Substitutions in a minibinder against a RelE/ParE family toxin

The target was a type II toxin-antitoxin system RelE/ParE family toxin from Lentilactobacillus kefiri.

Target sequence: MEKYELLYTDSFANSLDTFISDWKKLKLSQKKIDQYVQKIFELVHSLEYFSDRFADVTDLYQFDQRTRRILIGRQYAIMYRVDQKSRRVYVGSLVSQTQMNFKF

Starting binder sequence: DKEEEVLTFFIPLFSKVLKKKEKSKDSKIVSIRVKPRSENFYILRATIEAKDKKGKSKRFQVILFIYFSNGKVFIYFSISEI

Modelled complex:
């Protein structure tokens, strides 16, 4: 298996920070927040070896570059892009699954 | 201040990764931004400048996550050329 380099973007960092803040405002338990965070990084790290595993959503969201989506349960999703020439995966925004207007 | 201390702690790790990926000889931090979360999550952003023997510069973005769970520390980061 070829290993891809993971690169986090500002969009991922900002959206993750926002979601954690929102979860705290909603009074989710720290245990539940920990579970979400751990699942997010587990799925993102799987992209080192399985970068083409998840669905292409370029047309769904009208992106100008090929974009794939990891679903997290029924509530959230993580966007990512693969550069096959450089063997890099760019991890984009964390969004709710009902959200349609966001930047990568 | 505290952001600088955290970053200083991780500089050897960033340097090791850069030497494997790039032929960077030096690392130079240009900017630091840390978004502390209570005790569960920190996000550190930094720009690193590295120069080769001829004085040519390359700049890299670092995004670092430090997460505390169940008495354990989890560290996630990436380094990319700008």
């Amino acid at each position: 298996m070829e290993k891809y380099e993971l690169l986090y973007t500002d969009s991922f960092a900002n959206s993750l920070d926002t979601f954690i803040s929102d979860w705290k405002k909603l009074k989710l338990s720290q245990k539940k927040i920990d579970q979400y965070v751990q699942k997010i990084f587990e799925l993102v790290h799987s992209l080192e070896y399985f970068s083409d595993r998840f669905a292409d959503v370029t047309d769904l969201y009208q992106f100008d570059q090929r974009t794939r989506r990891i679903l997290i349960g029924r509530q959230y999703a993580i966007m990512y892009r693969v550069d096959q020439k450089s063997r890099r995966v760019y991890v984009g925004s964390l969004v709710s699954q009902t959200q349609m207007n966001f930047k990568f | 201040d505290k952001e600088e201390e955290v970053l200083t702690f991780f500089i050897p790790l960033f340097s090791k990764v850069l030497k494997k990926k790039e032929k960077s000889k030096d690392s130079k931090i240009v900017s630091i931004r840390v978004k502390p979360r209570s005790e569960n999550f920190y996000i550190l952003r930094a720009t690193i400048e590295a120069k080769d023997k001829k004085g040519k510069s390359k700049r890299f973005q670092v995004i670092l996550f430090i997460y505390f769970s169940n008495g354990k520390v989890f560290i996630y980061f990436s380094i990319s050329e700008i």

All structures and binding changes described here were computed by a model that assessed predicted interfaces, and none was measured.

The first variant changed binder tyrosine 67 to phenylalanine. In the third strand, the tyrosine had rested against target Asp34 and Val37 and hydrogen-bonded to the aspartate's side chain and backbone. Predicted affinity increased greatly, and the variant became the parent, the design on which further substitutions were made. Phe67 kept both packing partners and added target Gln38, while binder Asn40 took up a hydrogen bond to Asp34. The site probably accommodated the ring better without its projecting hydroxyl, although shifts elsewhere may have contributed.

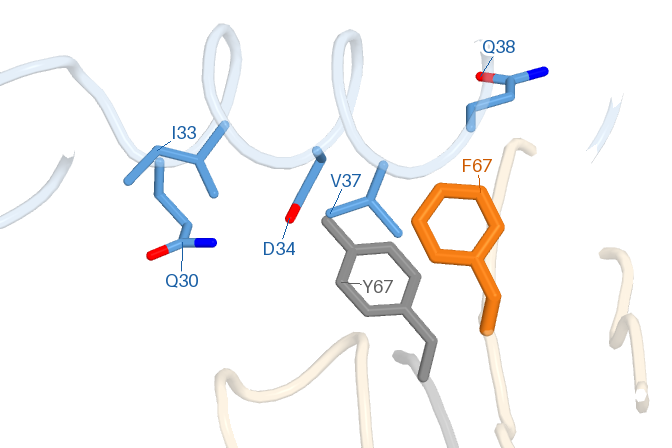
Binder tyrosine 67 (gray) to phenylalanine (orange), with target residues including Asp34, Val37 and Gln38 in blue. In every panel, a dashed line is a polar contact in that particular model; the text counts only contacts that most of the models share.

Two fourth-strand substitutions came next, tyrosine 76 to histidine and isoleucine 79 to serine. Tyr76 had leaned on target Tyr8 and Phe41, whereas Ile79 only grazed target Glu5 and Leu7. The pair came out far behind in the prediction and was dropped. His76 reached Phe41 but not Tyr8, and binder Gln61 and Ile63 lost their contacts with target Tyr8, Thr9 and Asp10. Smaller, more polar side chains may have loosened this region, but their separate effects could not be told apart.

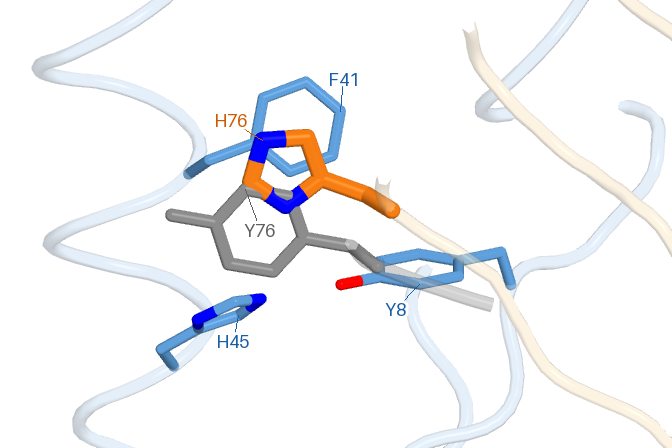
Binder tyrosine 76 to histidine, with target Tyr8, Phe41 and His45.

Another variant combined lysine 35 to histidine, in the first strand, with asparagine 40 to histidine, in a loop. The lysine had formed a salt bridge with target Asp17, and the asparagine a hydrogen bond with target Asp34. Predicted affinity was essentially unchanged, so the parent stayed. His35 made no stable contact and binder Arg37 let go of Asp17, but His40 settled against target Asp17, Ile20 and Ser21, hydrogen-bonding to the serine. Gains and losses apparently balanced.

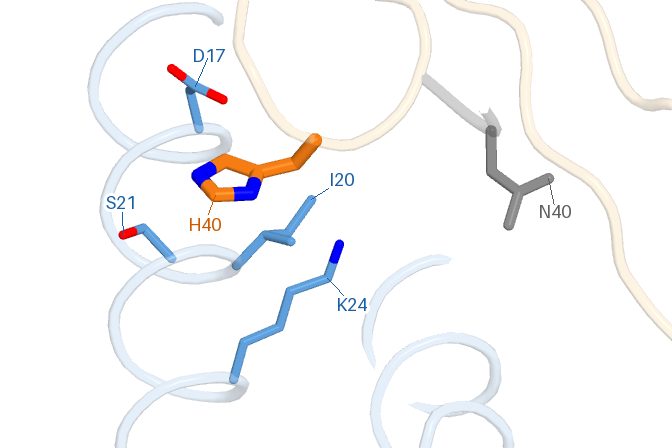
Binder asparagine 40 to histidine, with the parent overlaid on the new pose beside target Asp17, Ile20, Ser21 and Lys24.

Isoleucine 79 to glycine removed the fourth-strand side chain that skimmed target Glu5 and Leu7. This was predicted to weaken binding greatly and was not kept. Gly79 still brushed Leu7, but the salt bridges from binder Lys21 to target Glu5 and from binder Arg45 to target Asp10 disappeared, as did the contact of binder Ile63 with target Tyr8. Isoleucine favors strands whereas glycine is flexible, so Ile79 probably supported the sheet that presented other residues.

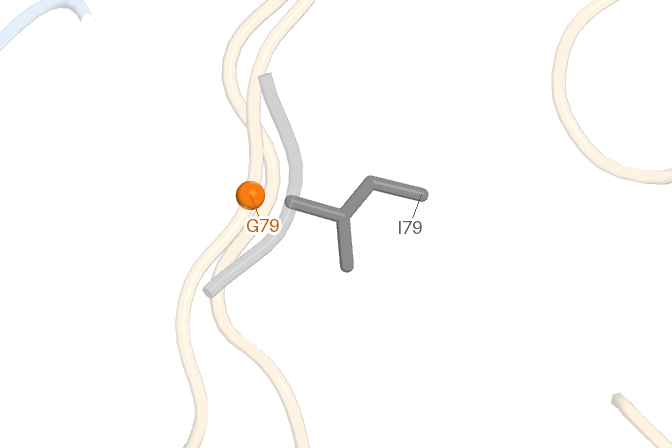
Binder isoleucine 79 to glycine, with no target residue near enough to be drawn.

Arginine 37 to threonine and serine 38 to alanine were made together in the first strand. Arg37 had touched target Asp17, Ile20, Ser21 and Lys24, pairing with the aspartate but lying near the lysine's like charge. Ser38 had scarcely reached target Gln30 and Asp34. The variant outperformed the parent in silico and replaced it. Thr37 lay against Asp17 and Ile20 and hydrogen-bonded to the former, while Ala38 made only marginal contact. Binder Ile43 gained packing against target Ala13 and Asp17, and binder Asn40 bonded to Gln30. Less repulsion and a closer fit may have outweighed the lost salt bridge, though neither substitution was tested alone.

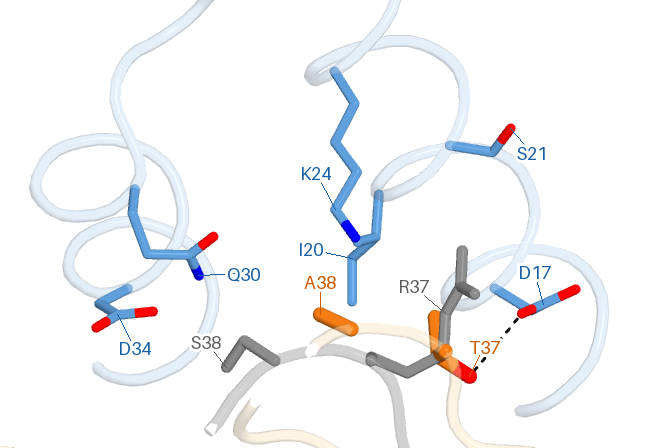
Binder arginine 37 to threonine and serine 38 to alanine, with target Asp17, Ile20, Ser21, Lys24, Gln30 and Asp34.

Phenylalanine 67 to histidine altered the ring lying on target Asp34, Val37 and Gln38. The variant came out about level in the prediction and was not adopted. His67 retained the packing against Asp34 and Val37 and exchanged the Gln38 contact for a hydrogen bond to Asp34. That bond plausibly compensated for a smaller, less hydrophobic ring.

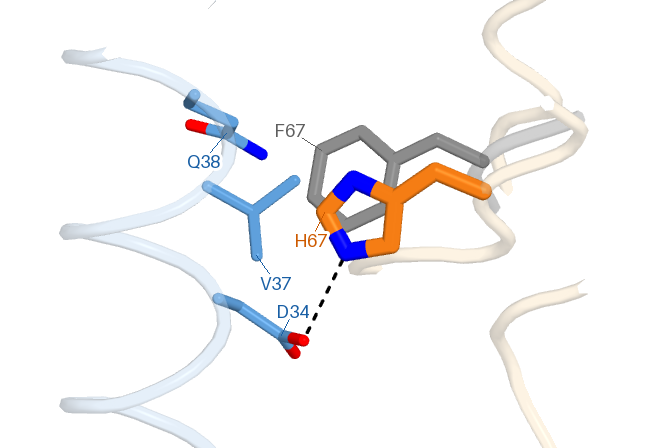
Binder phenylalanine 67 to histidine, with target Asp34, Val37 and Gln38.

The next variant changed binder phenylalanine 41 to isoleucine and phenylalanine 74 to leucine. The former, in the second strand, had covered target Leu16, Ile20, Val37 and Phe41; the latter, in the fourth, had no lasting target contact. Predicted affinity decreased, and the parent was retained. Ile41 reached only Ile20 and Val37, Leu74 remained unengaged, and binder Ser69 lost its hydrogen bond to target Gln38. Poorer coverage of the hydrophobic patch was a likely cause, although this variant could not exclude an effect of Leu74.

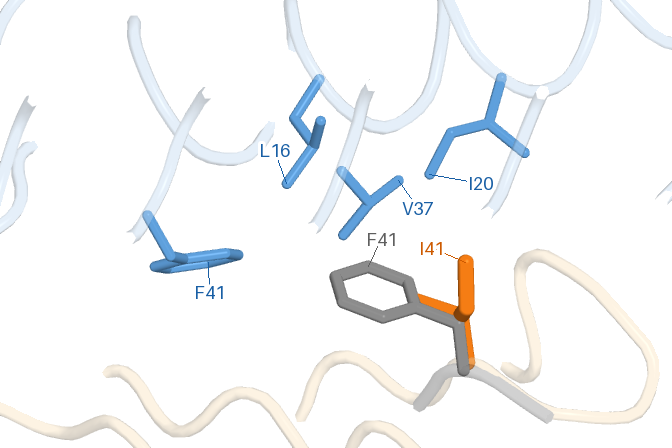
Binder phenylalanine 41 to isoleucine, with target Leu16, Ile20, Val37 and Phe41.

Phenylalanine 67 to histidine was then paired with phenylalanine 74 to leucine. Of the old rings, only Phe67 had consistently touched the target, at Asp34, Val37 and Gln38. Predicted binding hardly moved, and the parent stayed. His67 again hydrogen-bonded to Asp34, and Leu74 found no partner. The leucine's apparent neutrality here suggested that the preceding decrease had come from binder position 41.

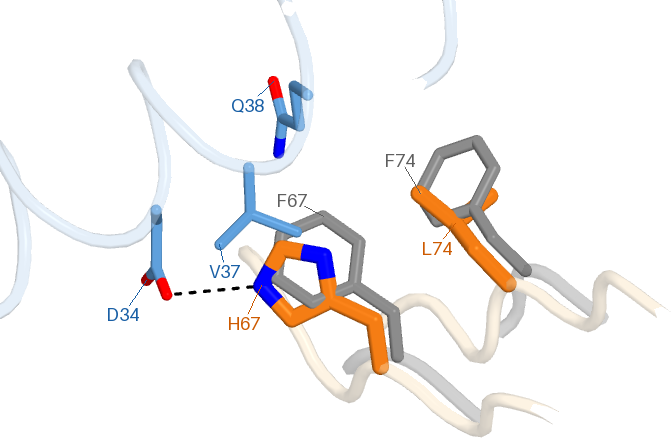
Binder phenylalanine 67 to histidine and phenylalanine 74 to leucine, with target Asp34, Val37 and Gln38.

Isoleucine 43 to valine shortened a second-strand side chain that sat against target Ala13 and Asp17. The variant underperformed in silico and was set aside. Val43 only grazed Ala13, while binder Phe41 lost target Val37 and binder Phe65 lost target Leu16. Since both aliphatic residues suit strands, the missing carbon probably mattered for packing, including that of the neighboring rings.

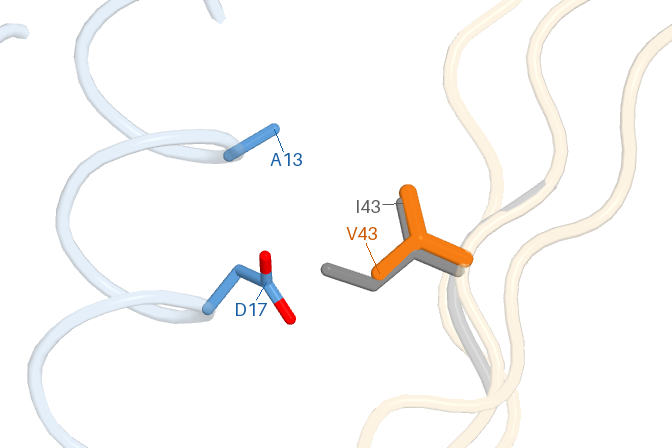
Binder isoleucine 43 to valine, with target Ala13 and Asp17.

Phenylalanine 65 to tyrosine added a hydroxyl to a third-strand ring surrounded by target Tyr8, Phe12, Ala13, Leu16 and Phe41. Predicted affinity decreased sharply, and the substitution was discarded. The complex could not be modelled reliably, so no new contacts could be assigned. The largely nonpolar pocket may have offered the hydroxyl neither room nor a bonding partner.

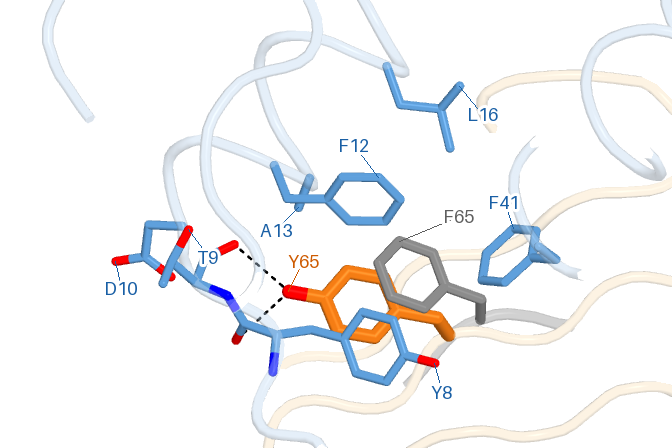
Binder phenylalanine 65 to tyrosine, with target residues including Tyr8, Phe12, Ala13, Leu16 and Phe41.

Phenylalanine 67 to glutamate was combined with phenylalanine 77 to methionine. Phe67 had lain across target Asp34, Val37 and Gln38, while Phe77, in the fourth strand, just brushed target Tyr8. The variant came out far behind in the prediction, leaving the parent in place. Its position on the target was uncertain. A carboxylate beside Asp34 could have been repelled, but the methionine might also have disturbed the binder's fold.

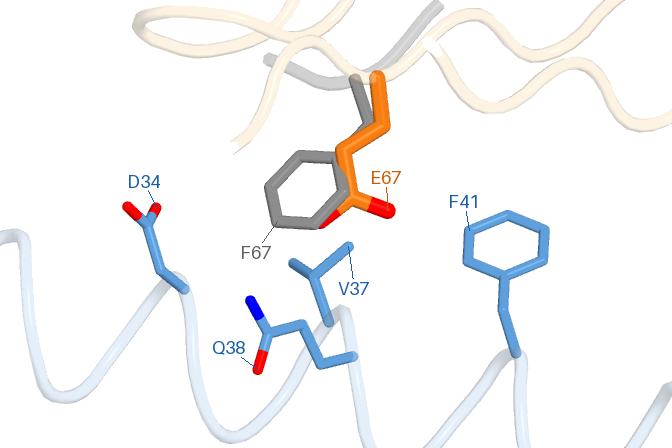
Binder phenylalanine 67 to glutamate, overlaid on the parent's pose with target Asp34, Val37, Gln38 and Phe41.

Phenylalanine 65 to leucine replaced the ring among target Tyr8, Phe12, Ala13, Leu16 and Phe41 with a branched side chain. The substitution was expected to hurt binding greatly and was not carried forward. Leu65 no longer reached Ala13 or Leu16, and binder Phe41, Ser78 and Ser80 lost packing against target Val37, Tyr8 and Leu7, respectively. Together with the tyrosine result, this suggested that the pocket needed both the shape and the nonpolar character of phenylalanine.

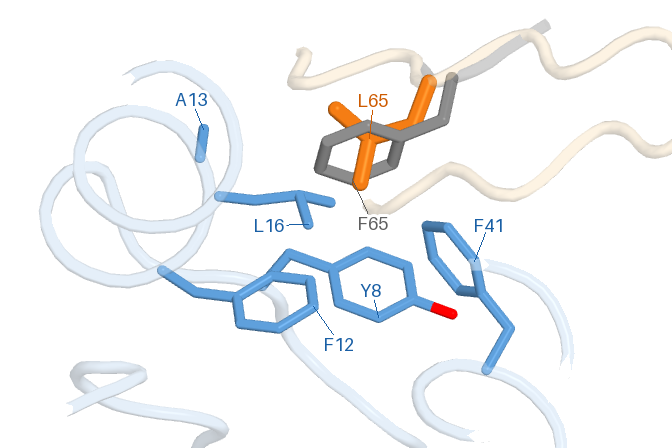
Binder phenylalanine 65 to leucine, with target Tyr8, Phe12, Ala13, Leu16 and Phe41.

In the binder's second strand, phenylalanine 41 to methionine accompanied isoleucine 43 to proline. The ring had contacted target Leu16, Ile20, Val37 and Phe41, and the isoleucine target Ala13 and Asp17. The pair underperformed heavily in silico and was dropped. No dependable binding arrangement emerged. Proline lacks the backbone amide hydrogen used in strand pairing and may have distorted the sheet, though loss of the ring could also have contributed.

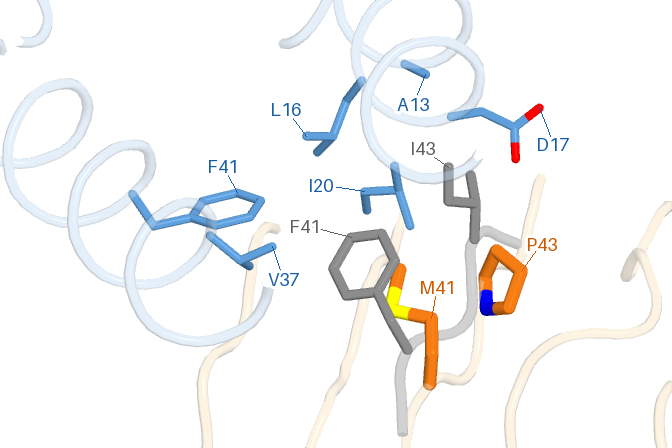
Binder phenylalanine 41 to methionine and isoleucine 43 to proline, overlaid on the parent's pose with target Ala13, Leu16, Asp17, Ile20, Val37 and Phe41.

Alanine 38 to glutamate was tried with arginine 45 to glutamine. Ala38 had lightly touched target Ile20 and Lys24, while Arg45, in the second strand, formed a salt bridge with target Asp10 and a hydrogen bond with target Asn14. The combination was predicted to weaken binding and was not kept. Glu38 made a salt bridge with Lys24, and Gln45 hydrogen-bonded to Asp10 and Asn14 and touched target Ala13. These gains perhaps failed to repay the lost charge pair at Asp10 and the reduced packing of binder Lys35 and Phe41.

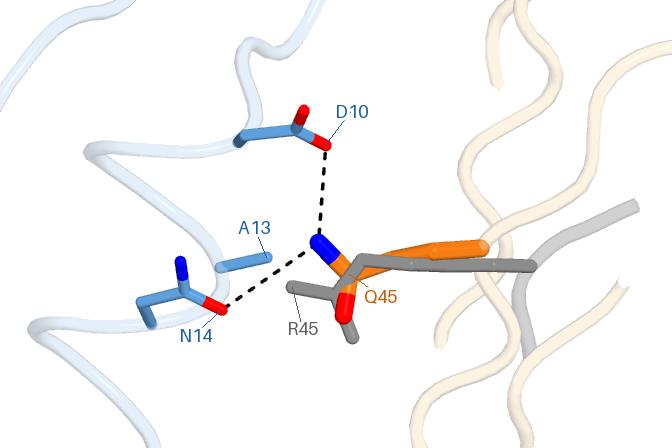
Binder arginine 45 to glutamine, with target Asp10, Ala13 and Asn14.

Glutamate 22 to lysine, in the first helix, was joined to phenylalanine 67 to histidine. Glu22 had made only glancing contact with target Arg88, and Phe67 had rested on target Asp34, Val37 and Gln38. The variant came out ahead in the prediction and became the parent. Lys22 took over the salt bridge to target Glu5 from binder Lys21, despite lying near the positive Arg88, and His67 hydrogen-bonded to Asp34. Because the histidine alone had been neutral, the lysine probably supplied the gain, though exchanging one salt bridge for another did not fully explain it.

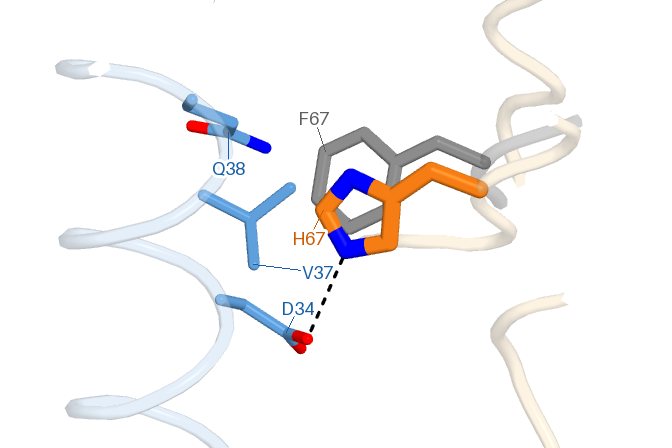
Binder phenylalanine 67 to histidine, beside target Asp34, Val37 and Gln38.

Isoleucine 79 to glycine was repeated in this parent, where the isoleucine again just skirted target Glu5 and Leu7. Predicted affinity decreased steeply, and the isoleucine was retained. Gly79 kept a faint contact with Leu7, but binder Lys22 parted from Glu5 and binder Ile63 once more lost target Tyr8. These indirect losses reinforced the inference of a structural role.

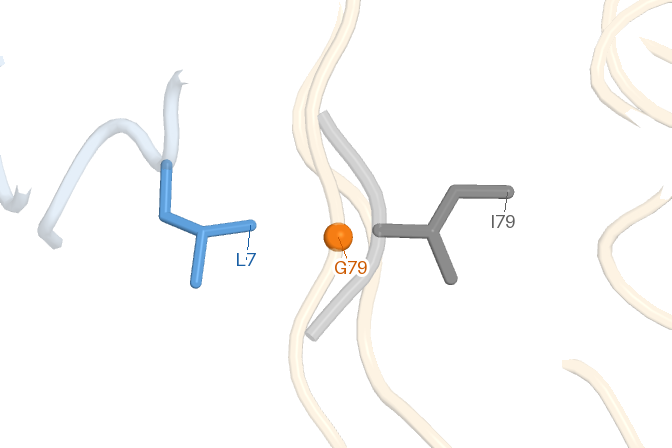
Binder isoleucine 79 to glycine, with target Leu7.

The best design overall carried glutamate 22 to lysine, arginine 37 to threonine, serine 38 to alanine and tyrosine 67 to histidine, the last by way of phenylalanine. It far outperformed the starting design in silico, and its interface was predicted with confidence.

Final binder sequence: DKEEEVLTFFIPLFSKVLKKKKKSKDSKIVSIRVKPTAENFYILRATIEAKDKKGKSKRFQVILFIHFSNGKVFIYFSISEI

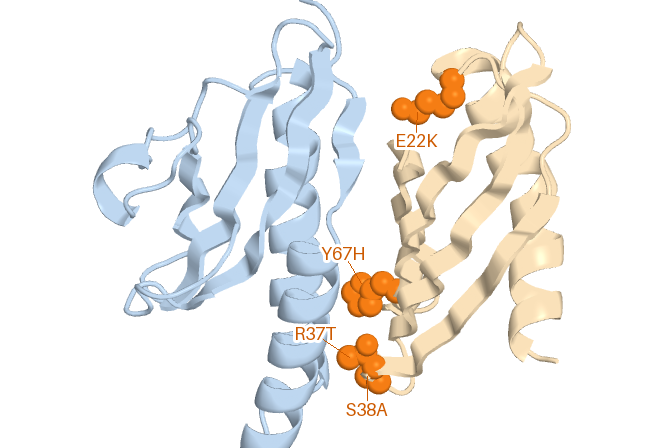
The whole final complex, with the target in pale blue, the binder in pale orange and the side chains that differ from the start as orange spheres.

Against this target, the predictions favored a well-supported sheet presenting closely fitted hydrophobic side chains. Binder Phe65 filled the pocket around target Phe12, binder Phe41 covered the patch around target Leu16 and Val37, and binder Ile43 reached target Ala13 and Asp17. Binder Tyr76, changed only in a pair, extended the aromatic packing. At binder position 67, phenylalanine or histidine suited the surface at target Asp34 and Val37 better than tyrosine. Around this core, the favored design placed binder Arg45 and Lys22 opposite target Asp10 and Glu5, and the compact binder Thr37 and Ala38 beside target Ile20 and Lys24. The predictions disfavored smaller side chains at binder positions 41, 43 and 65, an added hydroxyl at 65, and glycine at 79, even though that position scarcely met the target. Proline at 43 and glutamate at 67 also appeared best avoided, although each was seen only alongside another substitution.